# Mutating a nanobody against a Chloroflexota cupin

Target, a cupin type-1 domain-containing protein from Chloroflexota: MAECKVVRANDLEVEINSGAMTRLAGVSEGLVGASGIHLAVATIPPGCASSPHYHVNCESAIYVSKGRGRFVIGDNLDNPLVINQGDFIYVPAEAVHQPVNDGDEPLELIVARNTPVEIVVEVEKRTAQA

Starting nanobody (VHH): EVQLVESGGRLVRTGGSLRLSCAASGRLSDFNFAGWFRQAPGKEREVVAAIRVSTGKAWHADFVKGRFTISRDNAKNTVYLQMNSLKPEDTAVYYCAATQFGARTGYYEYWGQGTQVTVSS

Modelled complex:
């Protein structure tokens, strides 16, 4: 019989450490045997962003626990939505998005998804300068 | 095309200090952020510190907080990293980077070639 577990802040599972972002799982298949949900903390330092991407196989719910930034959406990444501490974000499967920290403090996102194993497809970046 | 060139990396003893410089070939003030990253052999590149170029507001990763200080001089188009209380685990190639935040990016687009810092026991 499965039992309730507490995962301590010092025992989180490193999922991403990409130089521009970290993601640390607290509830995962690996840590607690979770089969239907996953919960992680993503942190994006000032001036950084995650790569534009979409998830093939899951929905995500995101809570902005610290900071501010932009959540860039759209197939052409042309719709930057402002996000602030306290905001909630819904990300359906296959929706292209890119969190961006244009603030001065770390942007901290609590990210839940409805699968223990995500399939992520990164999309090509474009740089605009005027 | 803007280029970033790091300098100042060398061999230092544990507990020592070192200052890295990053010279931009164009105007540093054209960037929103500049930062320092590092990569040790066999490890992924990680962010060390970032600074908003217009205001000078700095952020430092927890593993260097209290020991390293990022700064910039817009008149000299230069970003600095003052490194104090160096430890062997700080051994890495250090990269300077900068971003202008395009609508589609926000990730650091401009990178230097790196400067080696080695901290001996």
């Amino acid at each position: 019989m499965a039992e309730c577990k507490v995962v301590r802040a010092n025992d989180l599972e490193v999922e991403i450490n990409s130089g521009a972002m970290t993601r640390l799982a607290g509830v995962s298949e690996g840590l607690v045997g979770a089969s239907g949900i996953h919960l992680a903390v993503a942190t994006i330092p000032p001036g950084c962003a995650s790569s534009p991407h979409y998830h093939v196989n899951c929905e995500s719910a995101i809570y902005v626990s610290k900071g501010r930034g932009r959540f860039v959406i759209g197939d052409n990444l042309d719709n930057p939505l402002v996000i602030n501490q306290g905001d909630f974000i819904y990300v359906p499967a296959e929706a292209v998005h890119q969190p961006v920290n244009d603030g001065d403090e770390p942007l901290e996102l609590i990210v839940a998804r409805n699968t223990p194993v995500e399939i992520v497809v990164e999309v090509e970046k474009r740089t605009a300068q005027a | 095309e803007v280029q970033l060139v790091e300098s100042g990396g060398r061999l230092v003893r544990t507990g020592g200090s070192l200052r890295l410089s990053c010279a931009a070939s164009g105007r540093l003030s054209d960037f929103n952020f500049a930062g320092w990253f590092r990569q040790a052999p066999g490890k992924e590149r990680e962010v060390v510190a970032a600074i908003r170029v217009s205001t000078g507001k700095a952020w430092h990763a927890d593993f260097v907080k209290g020991r390293f200080t990022i700064s910039r001089d817009n008149a000299k188009n230069t970003v600095y990293l003052q490194m104090n209380s160096l430890k062997p685990e700080d051994t890495a190639v250090y990269y300077c980077a900068a971003t202008q935040f395009g609508a589609r990016t926000g990730y650091y687009e401009y990178w230097g070639q790196g400067t080696q810092v080695t901290v001996s026991s």

The starting binder sits mainly on target loops around G19 and A20, P45 to C48, and D102 to P106. Numbering is sequential along each chain, with no antibody scheme, and every mutation is in the binder. All structures here are computed, and each outcome is a prediction from a modelled interface, not a measurement.

## Mutant 1

Q: What does F to Y at position 33, in CDR1, do to the starting design?

A: It is predicted to be very harmful. Binder F33 rests against target P46, G47 and D102, while the mutant cannot be placed reliably. Tyrosine adds only a hydroxyl, which suggests little tolerance for extra size or polarity here.

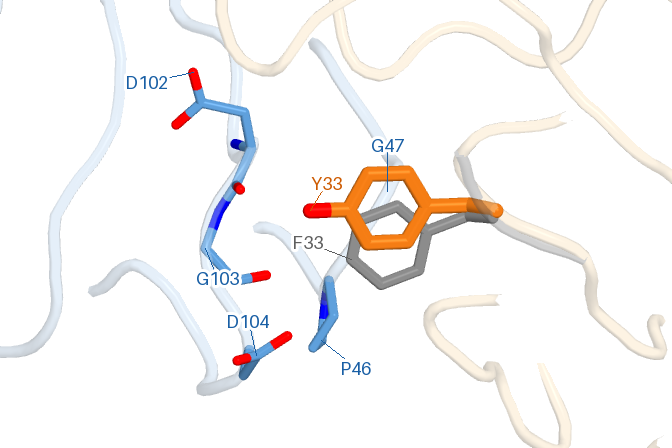
F to Y at position 33, overlaid on the earlier pose, with the old side chain gray, the new one orange, and target residues including P46, G47 and D102 blue. Each close-up shows one of several predicted models, with close polar atoms joined by dashes; a bond that most other predictions lack is treated as absent in the text.

## Mutant 2

Q: What if F to Y at position 33 comes with T to V at position 105, in CDR3?

A: The pair underperforms badly in silico. Binder T105 only grazes target Q98 and R126, and no dependable pose shows what valine does there. It evidently fails to rescue Y33.

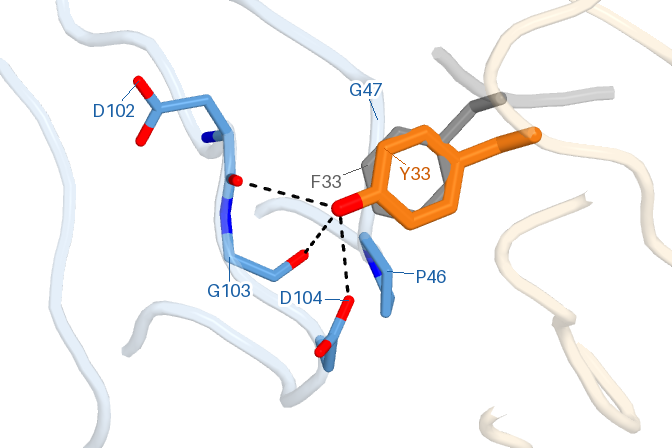
F to Y at position 33, near target P46, G47 and D102.

## Mutant 3

Q: How does R to T at position 52, in CDR2, fare?

A: The modelled interaction gets weaker. Binder R52 hydrogen-bonds to the backbone of target D102 and lies against target D104, forming a salt bridge. The mutant's pose is uncertain, but short, neutral threonine probably cannot replace these links.

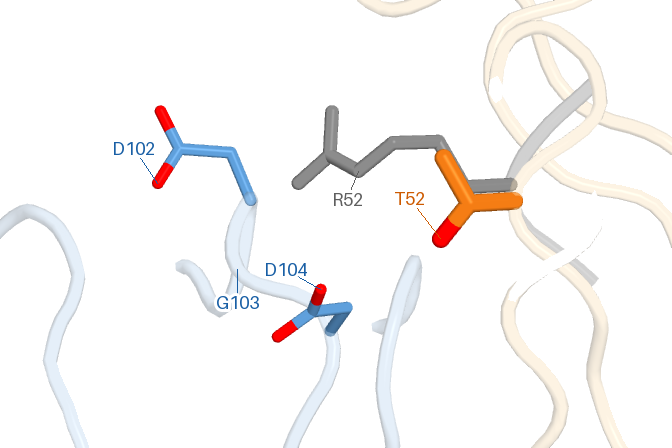
R to T at position 52, beside target D102, G103 and D104.

## Mutant 4

Q: What follows from F to K at position 33?

A: The modelled interaction gets much weaker, and no trustworthy pose emerges. Lysine puts a flexible, charged chain where a ring met target P46 and G47, and burying that charge is probably costly.

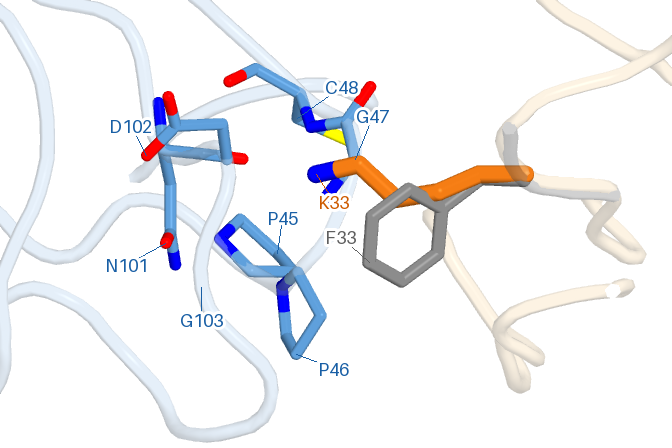
F to K at position 33, overlaid on the earlier pose near target P46, G47 and D102.

## Mutant 5

Q: In CDR3, what comes of A to Y at position 103 with R to Y at position 104?

A: Together they are predicted to be very harmful. Binder A103 brushes target V72 and L77, and binder R104 sits near the like-charged target R126. Two large rings may disturb the loop, but the pose is unresolved and neither mutation can be blamed alone.

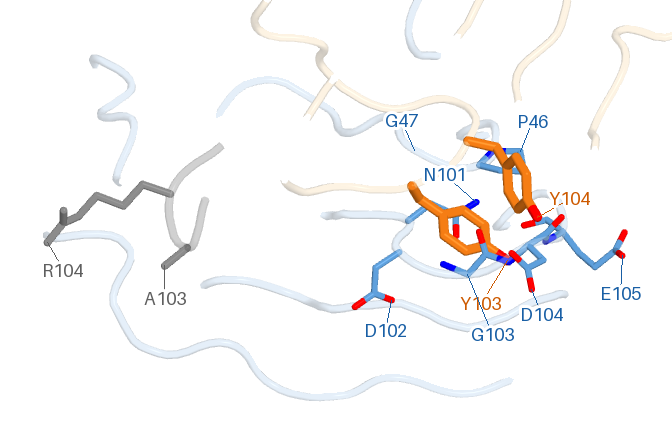
A to Y at position 103 and R to Y at position 104, overlaid on the earlier pose, with target P46, G47 and N101 to E105.

## Mutant 6

Q: What about R to K at position 104 alone?

A: It outperforms the start in silico and becomes the running best. Binder K104 lightly touches target Q98 and K125, without arginine's close approach to target R126. Lysine is also positive, so any relief of repulsion probably comes from where the charge sits. The gain comes despite losing binder V47's backbone hydrogen bond with target G19 and binder K57's salt bridge with target E105.

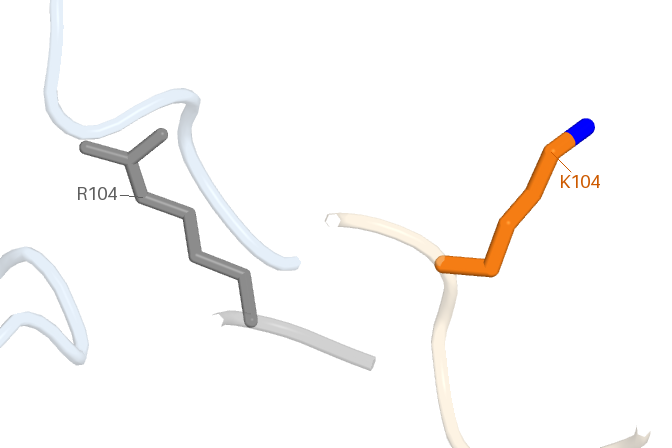
R to K at position 104, with the old binder overlaid on the new pose and no target residue near enough to draw.

## Mutant 7

Q: With K104 carried forward, what does Y to W at position 108, in CDR3, do?

A: This mutation is predicted to be very harmful. Binder Y108 hydrogen-bonds to the backbone of target P46 and leans on target G47 and C48. The larger indole may not fit there, though no reliable pose confirms this.

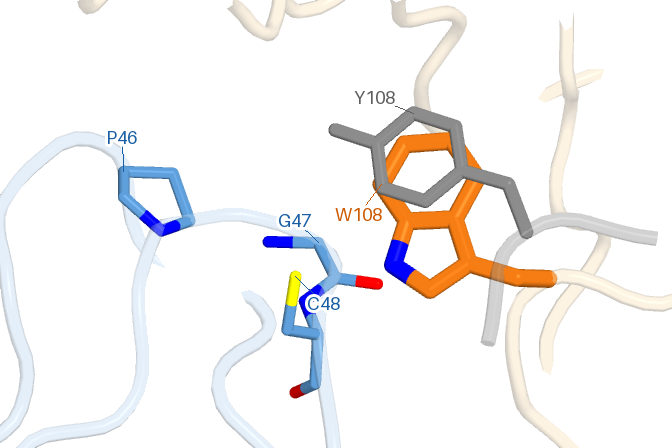
Y to W at position 108, beside target P46, G47 and C48.

## Mutant 8

Q: How does R to K at position 52 compare with the running best?

A: It underperforms by a wide margin in silico, with no well-defined pose. Lysine keeps the charge, so binder R52's hold on target D102 and D104 probably also depends on the reach and hydrogen-bonding geometry of its guanidinium group.

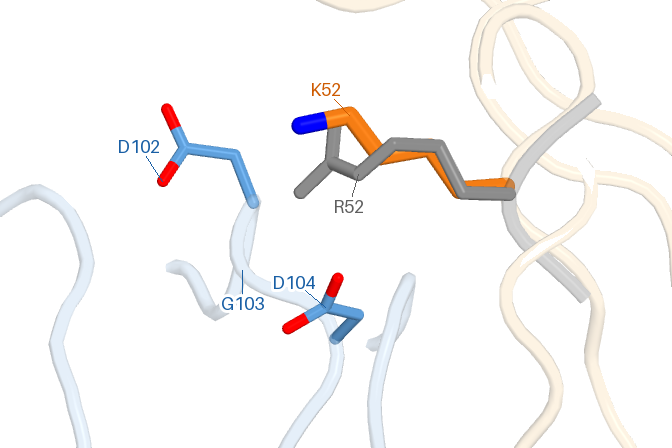
R to K at position 52, with target D102, G103 and D104.

## Mutant 9

Q: What is the effect of F to W at position 101, in CDR3?

A: The modelled interaction gets far weaker. Binder F101 nestles among target G47, V100, N101 and D102. The mutant's placement is uncertain, but a fused double ring may be too broad for that space.

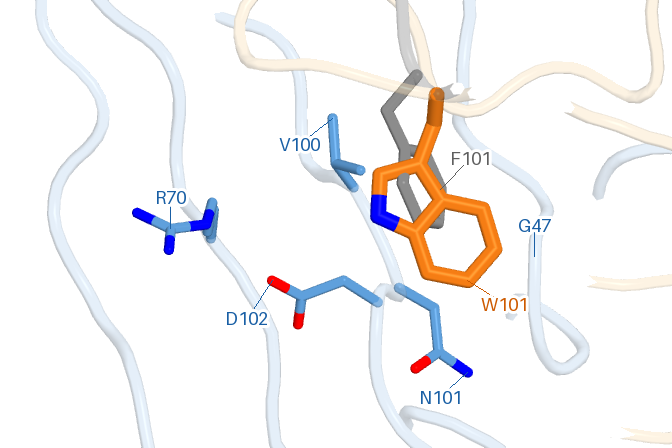
F to W at position 101, among target G47, R70, V100, N101 and D102.

## Mutant 10

Q: What happens with Y to E at position 108?

A: The modelled interaction gets much stronger, and E108 joins K104 in the running best. Glutamate gives up tyrosine's contacts with target P46 to C48 and only skims target R126. The pose shifts: binder T99 gains a hydrogen bond to the backbone of target G47, binder F101 trades target N101 for R70, and binder Y107 moves from target A20 to C48.

Removing the ring may let CDR3 settle in a way that tyrosine and tryptophan prevent. Attraction to target R126 could also contribute.

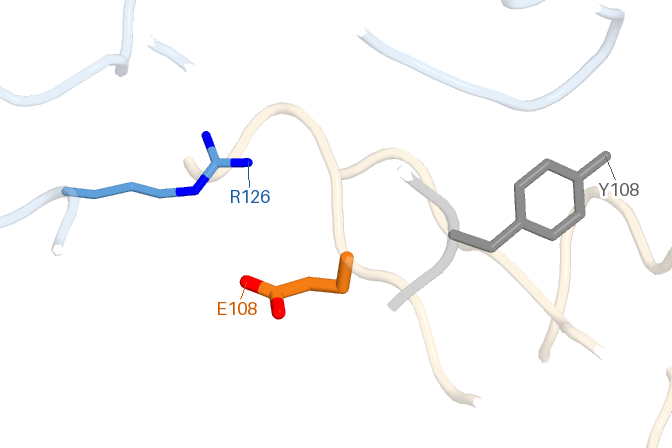
Y to E at position 108, near target R126, with the old binder overlaid on the new pose.

## Mutant 11

Q: How do F to Y at position 101 and G to S at position 102, both in CDR3, fare together?

A: They are predicted to be harmless but bring no gain, so neither is kept. Binder Y101 retains target R70 and V100 and exchanges G47 and D102 for V72. Binder S102 loses glycine's faint touch on target R70. Elsewhere, binder F33, F37 and A50 gain packing while W59 loses some, so the changes may cancel.

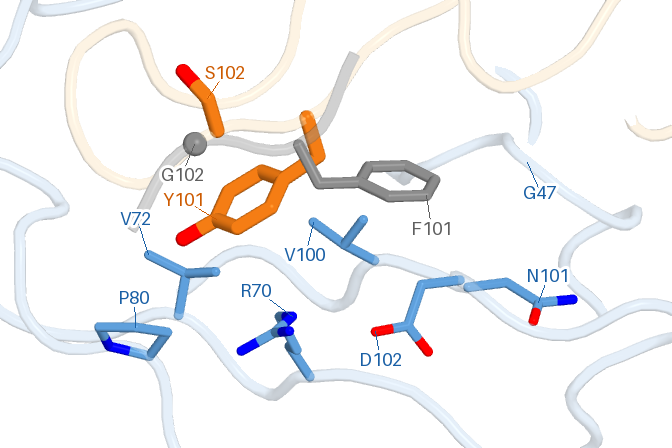
F to Y at position 101 and G to S at position 102, near target R70, V72 and V100.

## Mutant 12

Q: What does F to V at position 33 do?

A: It underperforms heavily in silico. Valine still reaches target G47 but loses P46 and D102, and a new hydrogen bond from binder R52 to the backbone of target G103 does not compensate. Taken with tyrosine and lysine, this suggests the position needs both phenylalanine's shape and its nonpolar character.

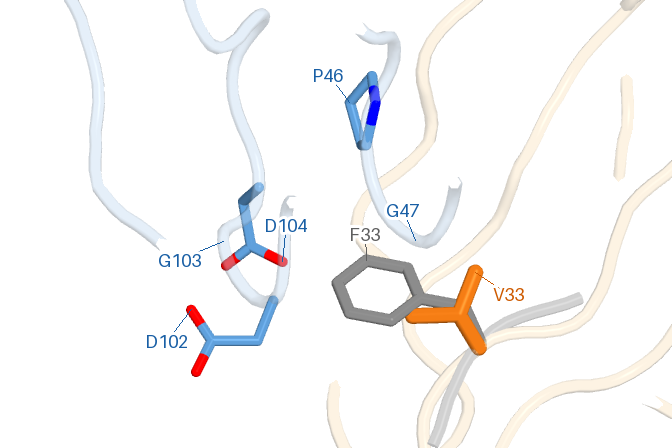
F to V at position 33, beside target P46, G47 and D102.

## Mutant 13

Q: What results from G to Y at position 102?

A: The modelled interaction stays about the same, and the running best keeps glycine. A glancing contact with target R70 becomes a hydrogen bond from the binder's backbone. The contacts do not explain why this brings no gain.

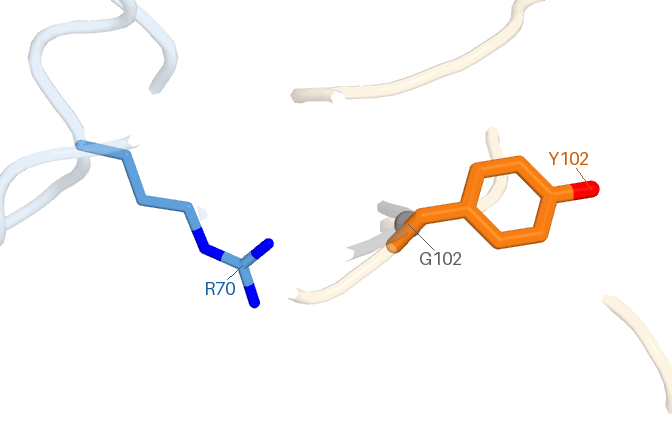
G to Y at position 102, next to target R70.

## Mutant 14

Q: How does R to Y at position 52 turn out?

A: Tyrosine is predicted to be very harmful here. It makes no lasting target contact, so arginine's links to target D102 and D104 disappear. Binder K57 picks up a salt bridge with target D104, apparently a poor substitute.

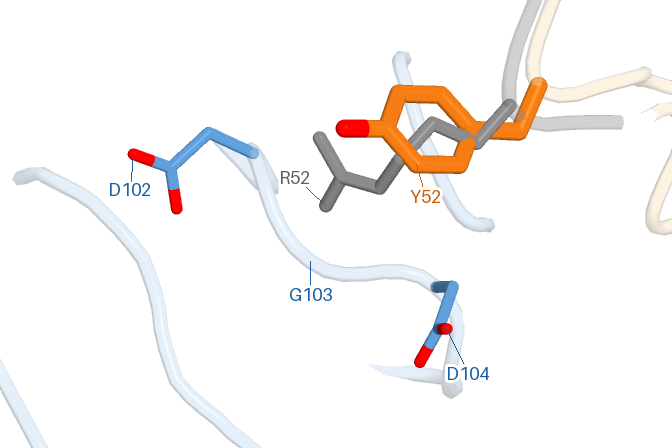
R to Y at position 52, near target D102, G103 and D104.

## Mutant 15

Q: What comes of A to P at position 58, in CDR2, with G to Y at position 106, in CDR3?

A: The pair is predicted to be helpful, and both enter the running best. Binder G106 hardly reaches target V72 and R126, whereas Y106 lies against target R70, V72, P80 and V100 and shares a backbone-to-backbone hydrogen bond with target L77. Binder T105 and Y107 gain target L77 and Q98 respectively, although binder F101 loses target G47 and R70, and binder R52 nears the positive target R68.

Position 58 has no stable target contact before or after. Tyrosine covering the strand surface is thus the likelier cause, but proline may affect loop shape, and neither is tested alone.

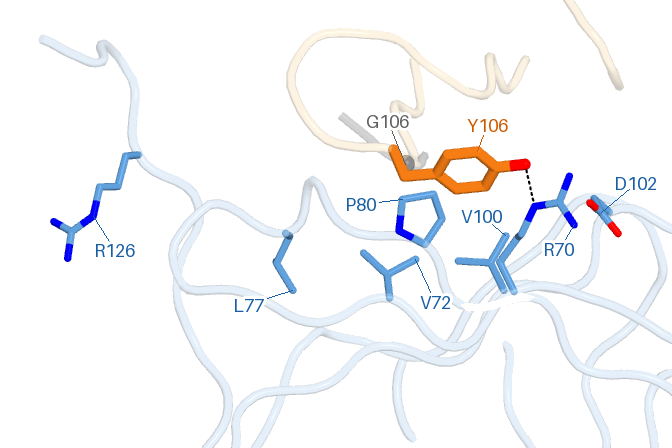
G to Y at position 106, among target R70, V72, L77, P80 and V100.

## Mutant 16

Q: What does Y to W at position 107, in CDR3, do to this design?

A: The modelled interaction gets weaker. Tryptophan keeps target C48, A49 and V100 but exchanges Q98 for G47. Binder E44, in the framework, loses its hydrogen bond to the backbone of target N17. The larger ring may nudge the binder aside, at a cost that outweighs separating binder R52 from target R68.

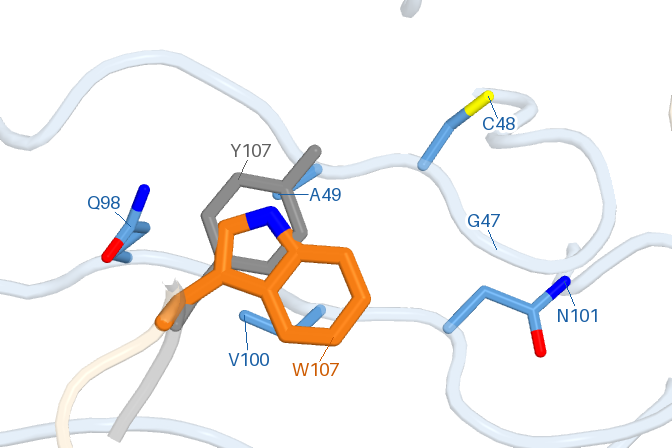
Y to W at position 107, with target G47, C48, A49, Q98 and V100.

## Mutant 17

Q: How does T to L at position 99, in CDR3, fare?

A: It performs about level with the running best in silico and is not kept. Leucine replaces threonine's hydrogen bond to the backbone of target G47 with packing, while binder Y107 gains a bond to that backbone, perhaps compensating. Binder E44 also meets target I16, and binder R52 moves away from target R68.

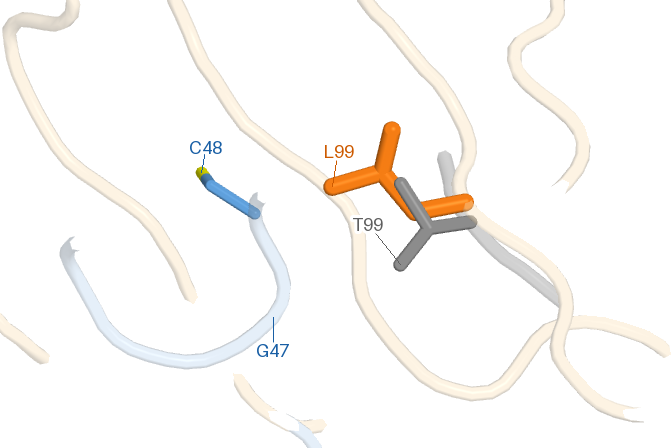
T to L at position 99, beside target G47 and C48.

## The overall best and what the target wants

The overall best is mutant 15: EVQLVESGGRLVRTGGSLRLSCAASGRLSDFNFAGWFRQAPGKEREVVAAIRVSTGKPWHADFVKGRFTISRDNAKNTVYLQMNSLKPEDTAVYYCAATQFGAKTYYEEYWGQGTQVTVSS

It carries A to P at position 58, R to K at position 104, G to Y at position 106 and Y to E at position 108. It far outperforms the start in silico, with a confidently predicted interface.

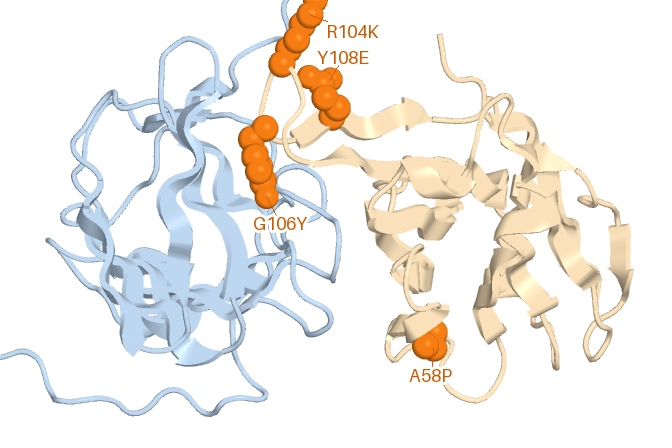
The whole final complex, with the target pale blue, the binder pale orange and side chains that differ from the start as orange spheres.

The predictions favor phenylalanine at binder position 33, against target P46 and G47, and arginine at 52, engaging target D102 and D104. Every replacement tried at either position underperforms. Around them, binder W59 covers target P45, P46 and P106, binder K57 pairs with target E105, and framework E44 and V47 add loop contacts.

In CDR3, they favor single aromatic rings at 101, 106 and 107, gathered around target V100, with the caveat that Y106 is tested only alongside P58. They prefer lysine to arginine at 104 and glutamate to an aromatic ring at 108, while 99 and 102 appear tolerant.

The predictions argue against tryptophan at 101, 107 or 108, against paired tyrosines at 103 and 104, and against assuming that a similar side chain can stand in for binder F33 or R52.